User: A glutamate on a helix of the target, a cystatin domain-containing protein from sand flies (Phlebotominae), sits among several side chains of this nanobody. What surrounds it?

Target: MSSPSAPPSEQGIPGGHKHFQHEADEKFLALIEEQRENINGLVGGKFKLKKIVHVTKQVVSGILYHITAEFEGENQPAKFTFKLIDKPWDQPQERVFEHQRVE

Starting nanobody: QVQLQESGGGLVQAGGSLRLSCTTSGLTSILPTVSWFRQAPGEEREFVGAIFRYSGSTDYADSVKGRFTISRDNAKNTFYLQMNSLKTEDTAVYYCAAGNAFTISRSEDYDYWGQGTQVTVSS

The predicted pose of the binder on its target:
């Protein structure tokens, strides 16, 4: 009997990315909080990270997060995607990169 | 269920110091930010500073940077606002708040608020 099957993150993302339930993951939340200024700087300092909307992750040399987030802007909000790489053994480095506006 | 209660307000001379407390209960993991706001009579609520619960990082409004410090005591479920070098312009009701947003300085992003504690700075 397949009730709602596995969460969408486990079934529908090509290329080995998996949906990640980020809302209660304290380590992920701490990482976002630590990187907040770098995230804001990446998307161009007129926008400020407001809310994480969706996250997939991929195991590489570390964890690569593909993040969709809402940002508050001076005139209108915006939504961007970007990447965040977590390599606990490799510091310091560019951790946030490859942004694209999607709304 | 989520409750915040401020305490420690009072009358203080300019140049003095005061520590406010925000005792919390029921904070969930989806409330990553605890912040202090203040409001003088006839004014809009003004952001003072915030602490991110999971990293412990803090951020402050320019008007208080260098004078105010936010800290926490996890054993007591309490967040503190240490206010040094107080000025008469710091006179206000101080509120703590908890919210599910990273923008930190917008009062509308906070869902839970305390009742406030009065701080009066005399010249």
């Amino acid at each position: 009997m397949s009730s709602p099957s596995a969460p969408p993150s486990e079934q529908g993302i090509p290329g080995g990315h998996k949906h990640f339930q980020h809302e209660a993951d304290e380590k992920f939340l701490a990482l976002i909080e630590e990187q907040r200024e770098n995230i804001n700087g990446l998307v161009g300092g007129k926008f400020k990270l407001k809310k994480i909307v969706h996250v997939t992750k991929q195991v590489v040399s570390g964890i690569l997060y593909h993040i969709t987030a809402e940002f508050e802007g001076e005139n209108q909000p915006a939504k961007f995607t970007f990447k965040l790489i977590d390599k606990p053994w490799d510091q310091p480095q560019e951790r946030v990169f490859e942004h694209q506006r999607v709304e | 269920q989520v409750q915040l209660q401020e305490s420690g307000g009072g009358l203080v001379q300019a140049g003095g110091s005061l520590r406010l407390s925000c005792t919390t209960s029921g904070l969930t993991s989806i409330l990553p930010t605890v912040s202090w706001f203040r409001q003088a009579p006839g004014e809009e609520r003004e952001f003072v500073g915030a602490i991110f619960r999971y990293s412990g990082s803090t951020d402050y409004a320019d008007s208080v940077k260098g004078r105010f410090t936010i800290s926490r005591d996890n054993a007591k479920n309490t967040f503190y606002l240490q206010m040094n070098s107080l000025k008469t312009e710091d006179t206000a009701v101080y509120y703590c708040a908890a919210g599910n947003a990273f923008t930190i300085s917008r009062s509308e992003d906070y869902d839970y608020w305390g009742q406030g504690t009065q701080v009066t700075v005399s010249s």

Model: That is the target's E33, met by the binder's F52, Y54 and S55 from CDR2 and F102 from CDR3. Its helix is largely acidic, apart from R36, and lies beside a lysine-rich strand. Numbering is sequential along each chain, not by an antibody scheme. Every structure and effect on binding here is computed, so each is a plausible guess rather than a measurement.

User: Substitutions are always in the binder, and the template is the best design so far. What does S55V do? The serine hydrogen-bonds to the target's E33 and rests against E34.

Model: It is predicted to be deleterious, and no reliable pose emerges. This template may depend on the serine's hydroxyl.

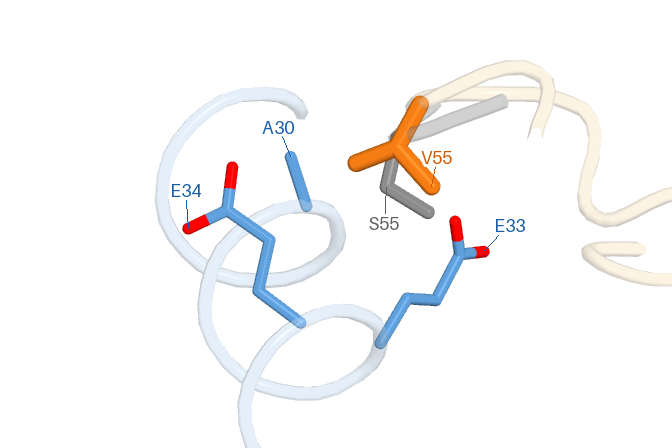
S55V near the target's A30, E33 and E34, with the old side chain gray, the new one orange and target residues blue. Here and below, any dashes link polar atoms that lie close in one sampled model; the text goes by what most predictions agree on, which may be fewer bonds.

User: And S29H+F52W+Y54K? On the target, S29 grazes E23, A24 and L29, F52 meets E33 and R36, and Y54 covers E26, L29, A30 and E33.

Model: The set is predicted to be strongly deleterious, leaving the pose uncertain. Losing Y54's ring could matter, but no single substitution can be blamed.

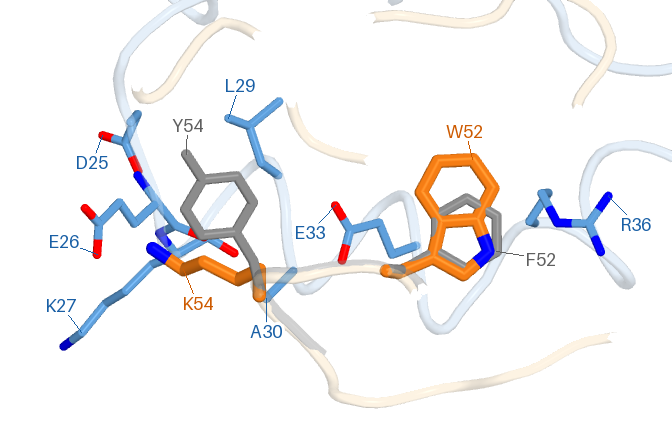
Y54K and F52W laid onto the template's pose, near the target's E26, L29, E33 and R36.

User: What about L31I+P32V+S57D? P32 just brushes the target's E33, and the others make no lasting contact.

Model: This is predicted to be strongly beneficial and becomes the template. D57 forms a salt bridge with the target's R36, V32 grazes L29 and E33, and I31 stays clear. The charge pair is a plausible cause, though the substitutions come together.

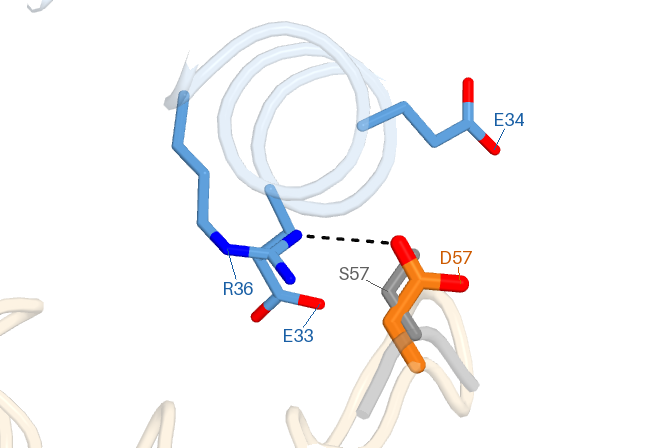
S57D near the target's E33, E34 and R36.

User: F52Y adds a hydroxyl to the ring lying against the target's E33 and R36. How does it fare?

Model: It is predicted to be beneficial, so it is carried forward. Y52 keeps that packing and hydrogen-bonds to R36, while the binder's F102 gains contact with the target's I52. Tyrosine probably suits a charged surface because it offers both a flat face and a polar tip.

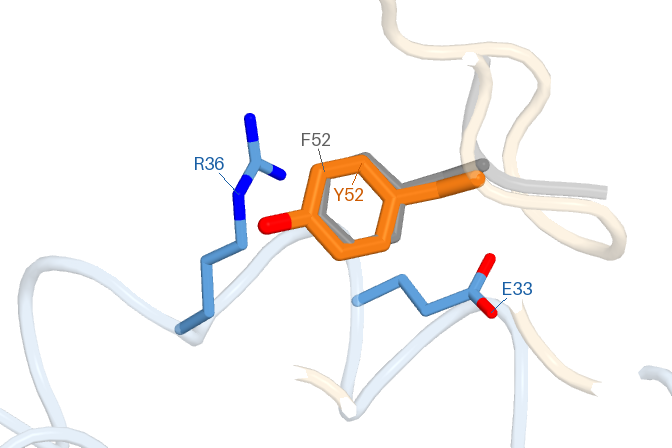
F52Y beside the target's E33 and R36.

User: Now Y52E+Y54K+S55A? All these positions touch the target's E33, with Y52 also holding R36 and Y54 spanning the helix.

Model: A strongly deleterious effect is predicted, with no dependable pose. The new charges look complementary but may not make up for the lost rings and hydroxyls; the individual effects are unresolved.

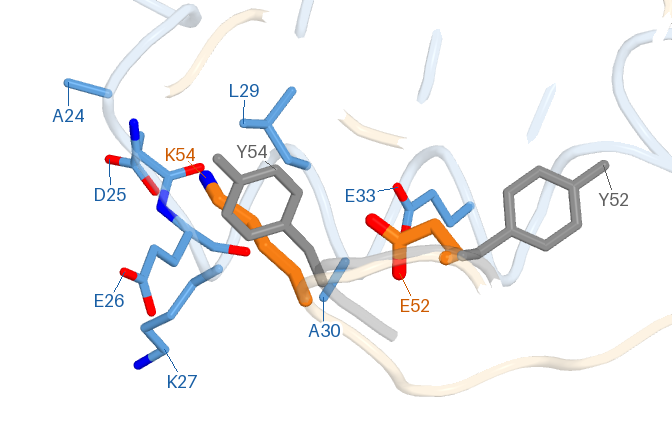
Y54K and Y52E laid onto the template's pose, near the target's E26, L29, A30 and E33.

User: What happens with D57N, at the salt bridge to the target's R36?

Model: The prediction is deleterious. N57 only skims E33 and R36, and the binder's F102 loses the target's I52. Since asparagine is nearly aspartate's shape, the negative charge is probably what counts.

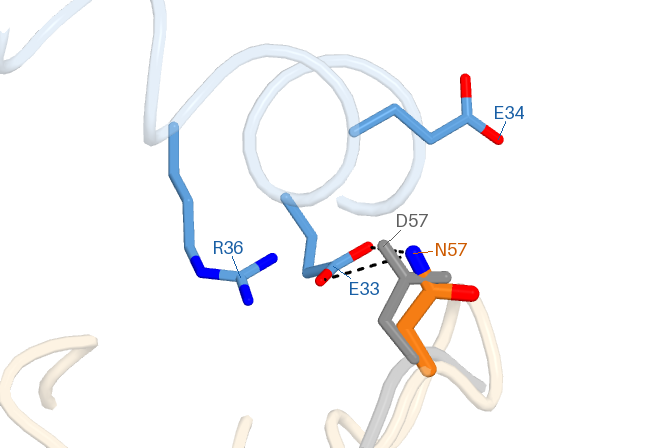
D57N near the target's E33, E34 and R36.

User: And Y54D? The tyrosine lies across the target's E26, L29, A30 and E33, with a backbone hydrogen bond to E33.

Model: It is predicted to be strongly deleterious, and the binder cannot be placed with confidence. Aspartate likely covers L29 and A30 poorly while bringing negative charge between glutamates.

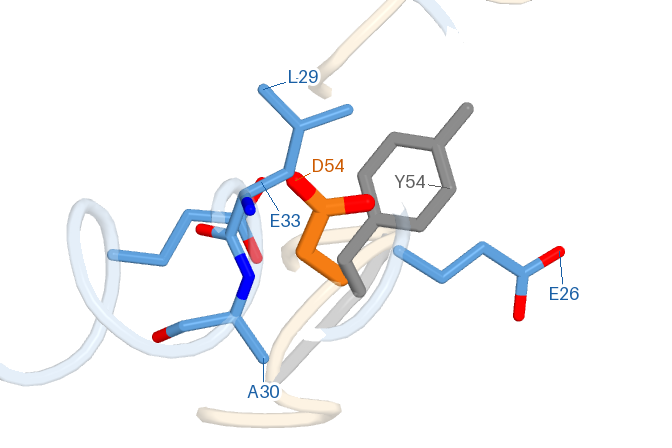
Y54D laid onto the template's pose, beside the target's E26, L29, A30 and E33.

User: In CDR3, T103 leans on the target's K48 and K50. What does T103G do?

Model: Its predicted effect is strongly deleterious. G103 makes a backbone hydrogen bond with the target's L49, but the lysine packing disappears. Glycine may also loosen the loop.

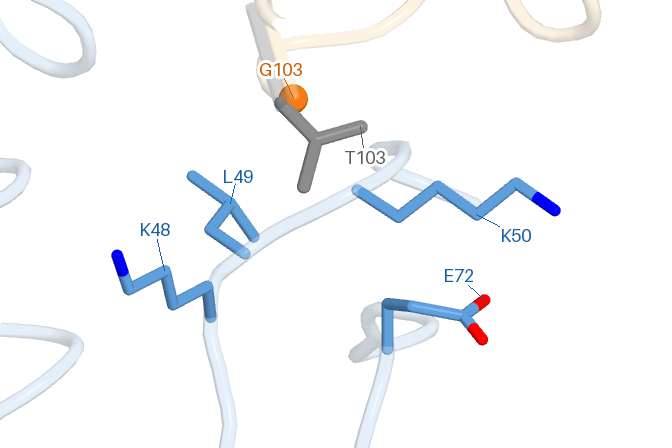
T103G near the target's K48, L49, K50 and E72.

User: What about S55V on the present template, where the serine packs against and hydrogen-bonds to the target's E33?

Model: Here it is predicted to be beneficial, and it joins the template. V55 keeps the backbone bond to E33 and packs against E33 and E34. The binder's S29 trades its bond to the target's E23 for one to E26, and settles against A24 and E26. Y52 loses its hydrogen bond to R36, and F102 its packing on K50. The reversal suggests that context matters: with D57 and the other retained substitutions, the serine's hydroxyl may be dispensable.

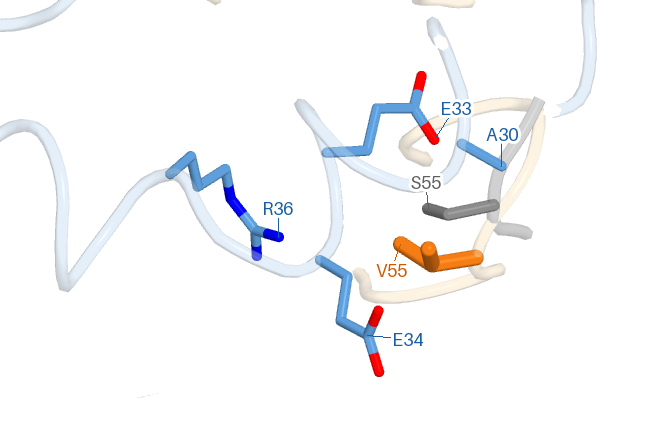
S55V near the target's A30, E33, E34 and R36.

User: R53 makes a backbone hydrogen bond to the target's E33. How does R53K compare?

Model: It is predicted to be neutral, so the template keeps arginine. The bond persists, and the binder's F102 regains packing on the target's K50. Lysine is presumably similar enough in length and charge.

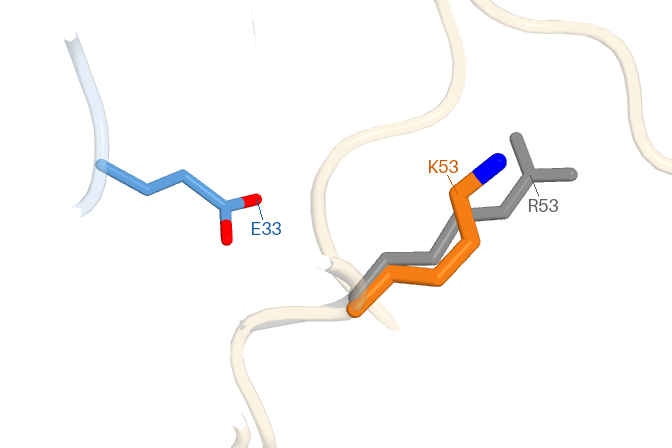
R53K beside the target's E33.

User: And D109E, where the aspartate hardly reaches the target's K50?

Model: That substitution is predicted to be strongly deleterious. Although F102 gains packing on K50, E109 comes close to the target's E72, so the longer side chain may introduce repulsion.

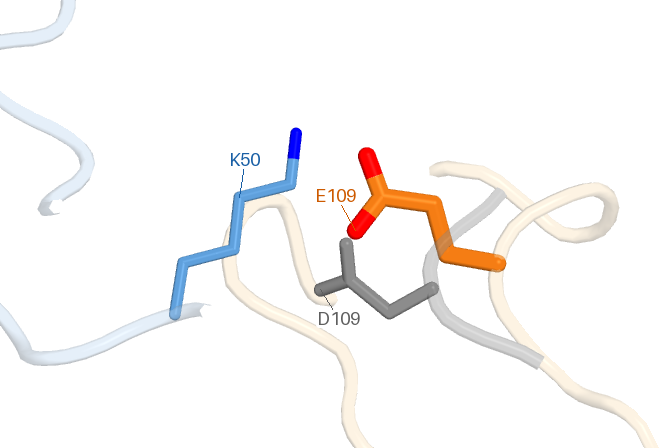
D109E near the target's K50.

User: F102 packs against the target's I32, E33 and L49, and pairs with K50 backbone to backbone. What of F102L?

Model: It is predicted to be strongly deleterious, and no trustworthy pose remains. Leucine is hydrophobic too, but perhaps too small to fill the space between helix and strand.

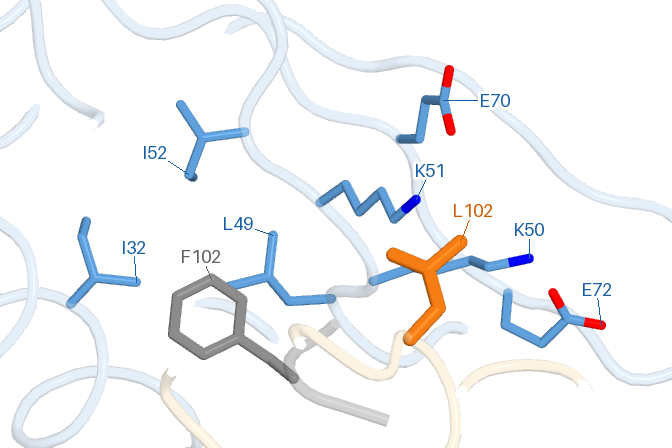
F102L laid onto the template's pose, near the target's I32, L49, K50 and I52.

User: What does R53Y do at the backbone bond to the target's E33?

Model: The prediction is strongly deleterious. Y53 makes only glancing contact with E33. In CDR1, S29 loses the target's E26, and I30 its backbone bond to E23. Given lysine's result, a flexible, positive side chain may help position the loops against this acidic helix.

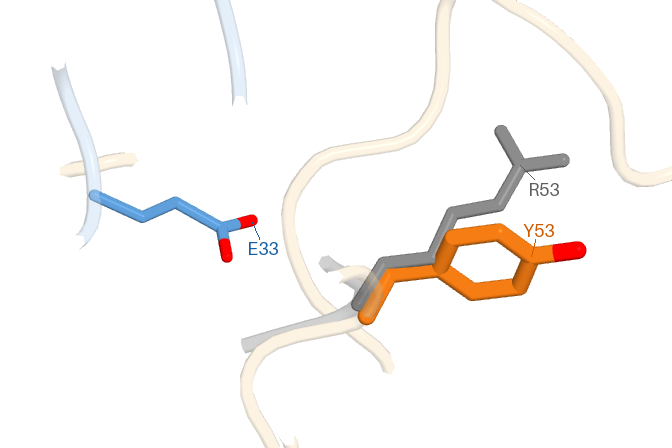
R53Y beside the target's E33.

User: And Y52R+N100F+A101G? Y52 rests on the target's E33 and R36, N100 hydrogen-bonds to K51, and A101 packs against K51.

Model: Together they are predicted to be strongly deleterious, with the pose unsettled. R52 might repel R36, and the others might release K51, but these effects cannot be separated.

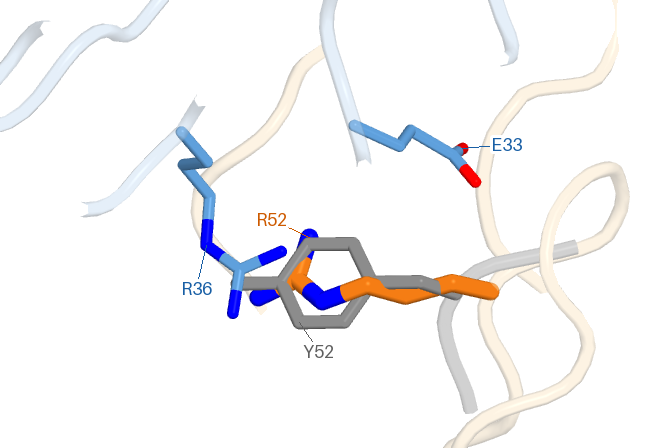
Y52R beside the target's E33 and R36.

User: How about F102Y, on the ring contacting the target's I32, E33 and L49?

Model: It is predicted to be deleterious. Y102 keeps I32, L49 and the backbone bond with K50, but loses E33. The binder's V32 and D57 also stop packing on the target's L29 and R36, respectively. The hydroxyl may fit poorly in this mostly nonpolar spot and shift the binder.

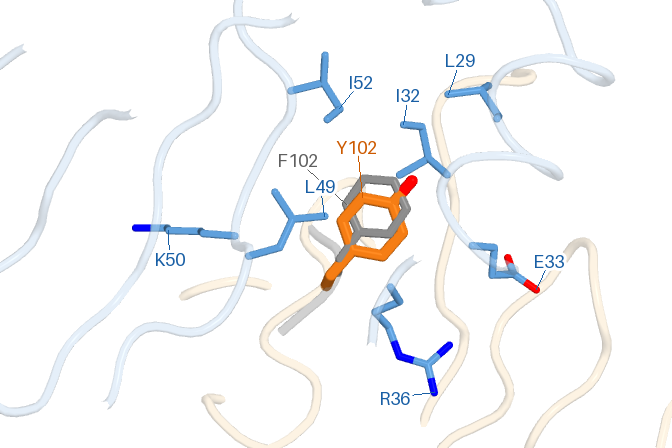
F102Y among the target's I32, E33, L49 and K50.

User: I30 packs against the target's E23 and L29 and shares a backbone bond with E23. What about I30E?

Model: A strongly deleterious result is predicted. E30 retains only the packing on E23. An acid is probably a poor partner for L29 and unwelcome among the helix's glutamates.

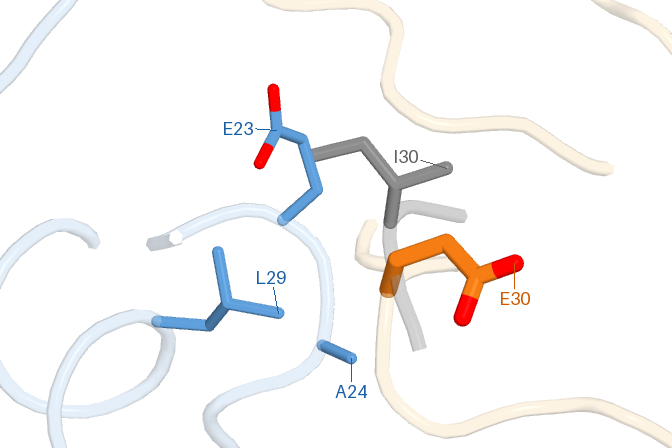
I30E near the target's E23, A24 and L29.

User: And S29P+Y54I+V55N? On the target, S29 touches A24 and bonds to E26, Y54 spans E26, L29, A30 and E33, and V55 meets E33 and E34.

Model: This combination is predicted to be strongly deleterious and yields no convincing pose. Like every design replacing Y54, it fares badly, though the other substitutions could contribute.

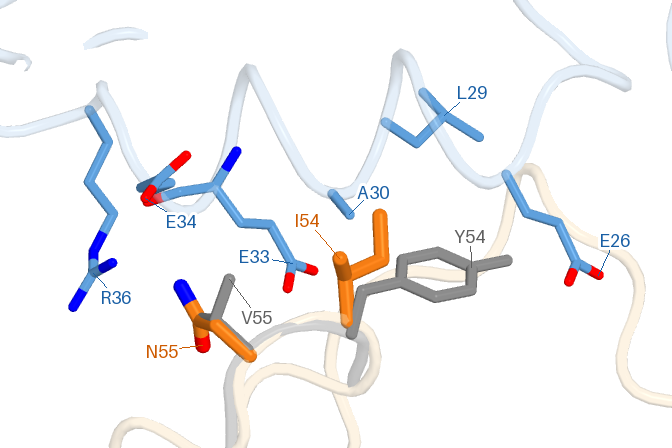
Y54I and V55N laid onto the template's pose, near the target's E26, L29, E33 and E34.

User: Which design is best overall?

Model: The template carrying L31I+P32V+F52Y+S55V+S57D is predicted to be far better than the start, with a confidently modelled interface.

Final nanobody: QVQLQESGGGLVQAGGSLRLSCTTSGLTSIIVTVSWFRQAPGEEREFVGAIYRYVGDTDYADSVKGRFTISRDNAKNTFYLQMNSLKTEDTAVYYCAAGNAFTISRSEDYDYWGQGTQVTVSS

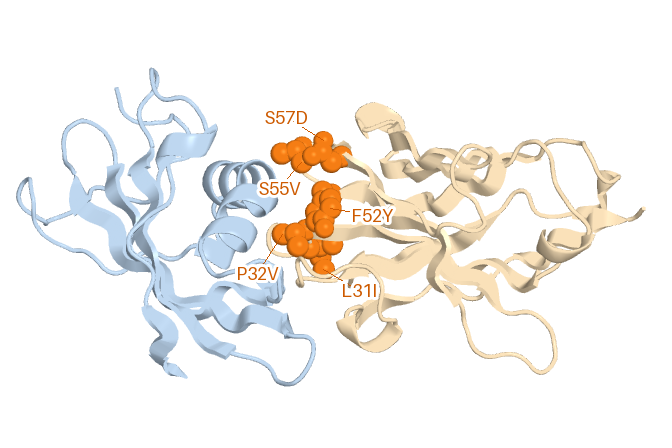
The final complex, with the target pale blue, the binder pale orange and side chains that differ from the start as orange spheres.

User: What does this target want from a binder?

Model: Along the helix, the predictions favor Y54 over the target's L29 and A30, Y52 against E33 and R36, and a negative D57 paired with R36. They also favor arginine or lysine at binder position 53, a nonpolar I30, and V55 once the other retained substitutions are present. Toward the strand, they favor F102 against the target's I32 and L49, with T103 on K50.

They disfavor acids at binder positions 30 and 54, a longer acid at 109, tyrosine at 53, glycine at 103, and either leucine or tyrosine at 102. Despite the target's many charges, the modelled interface seems to rely on well-fitted rings and backbone hydrogen bonds, supported by precisely placed charge pairs.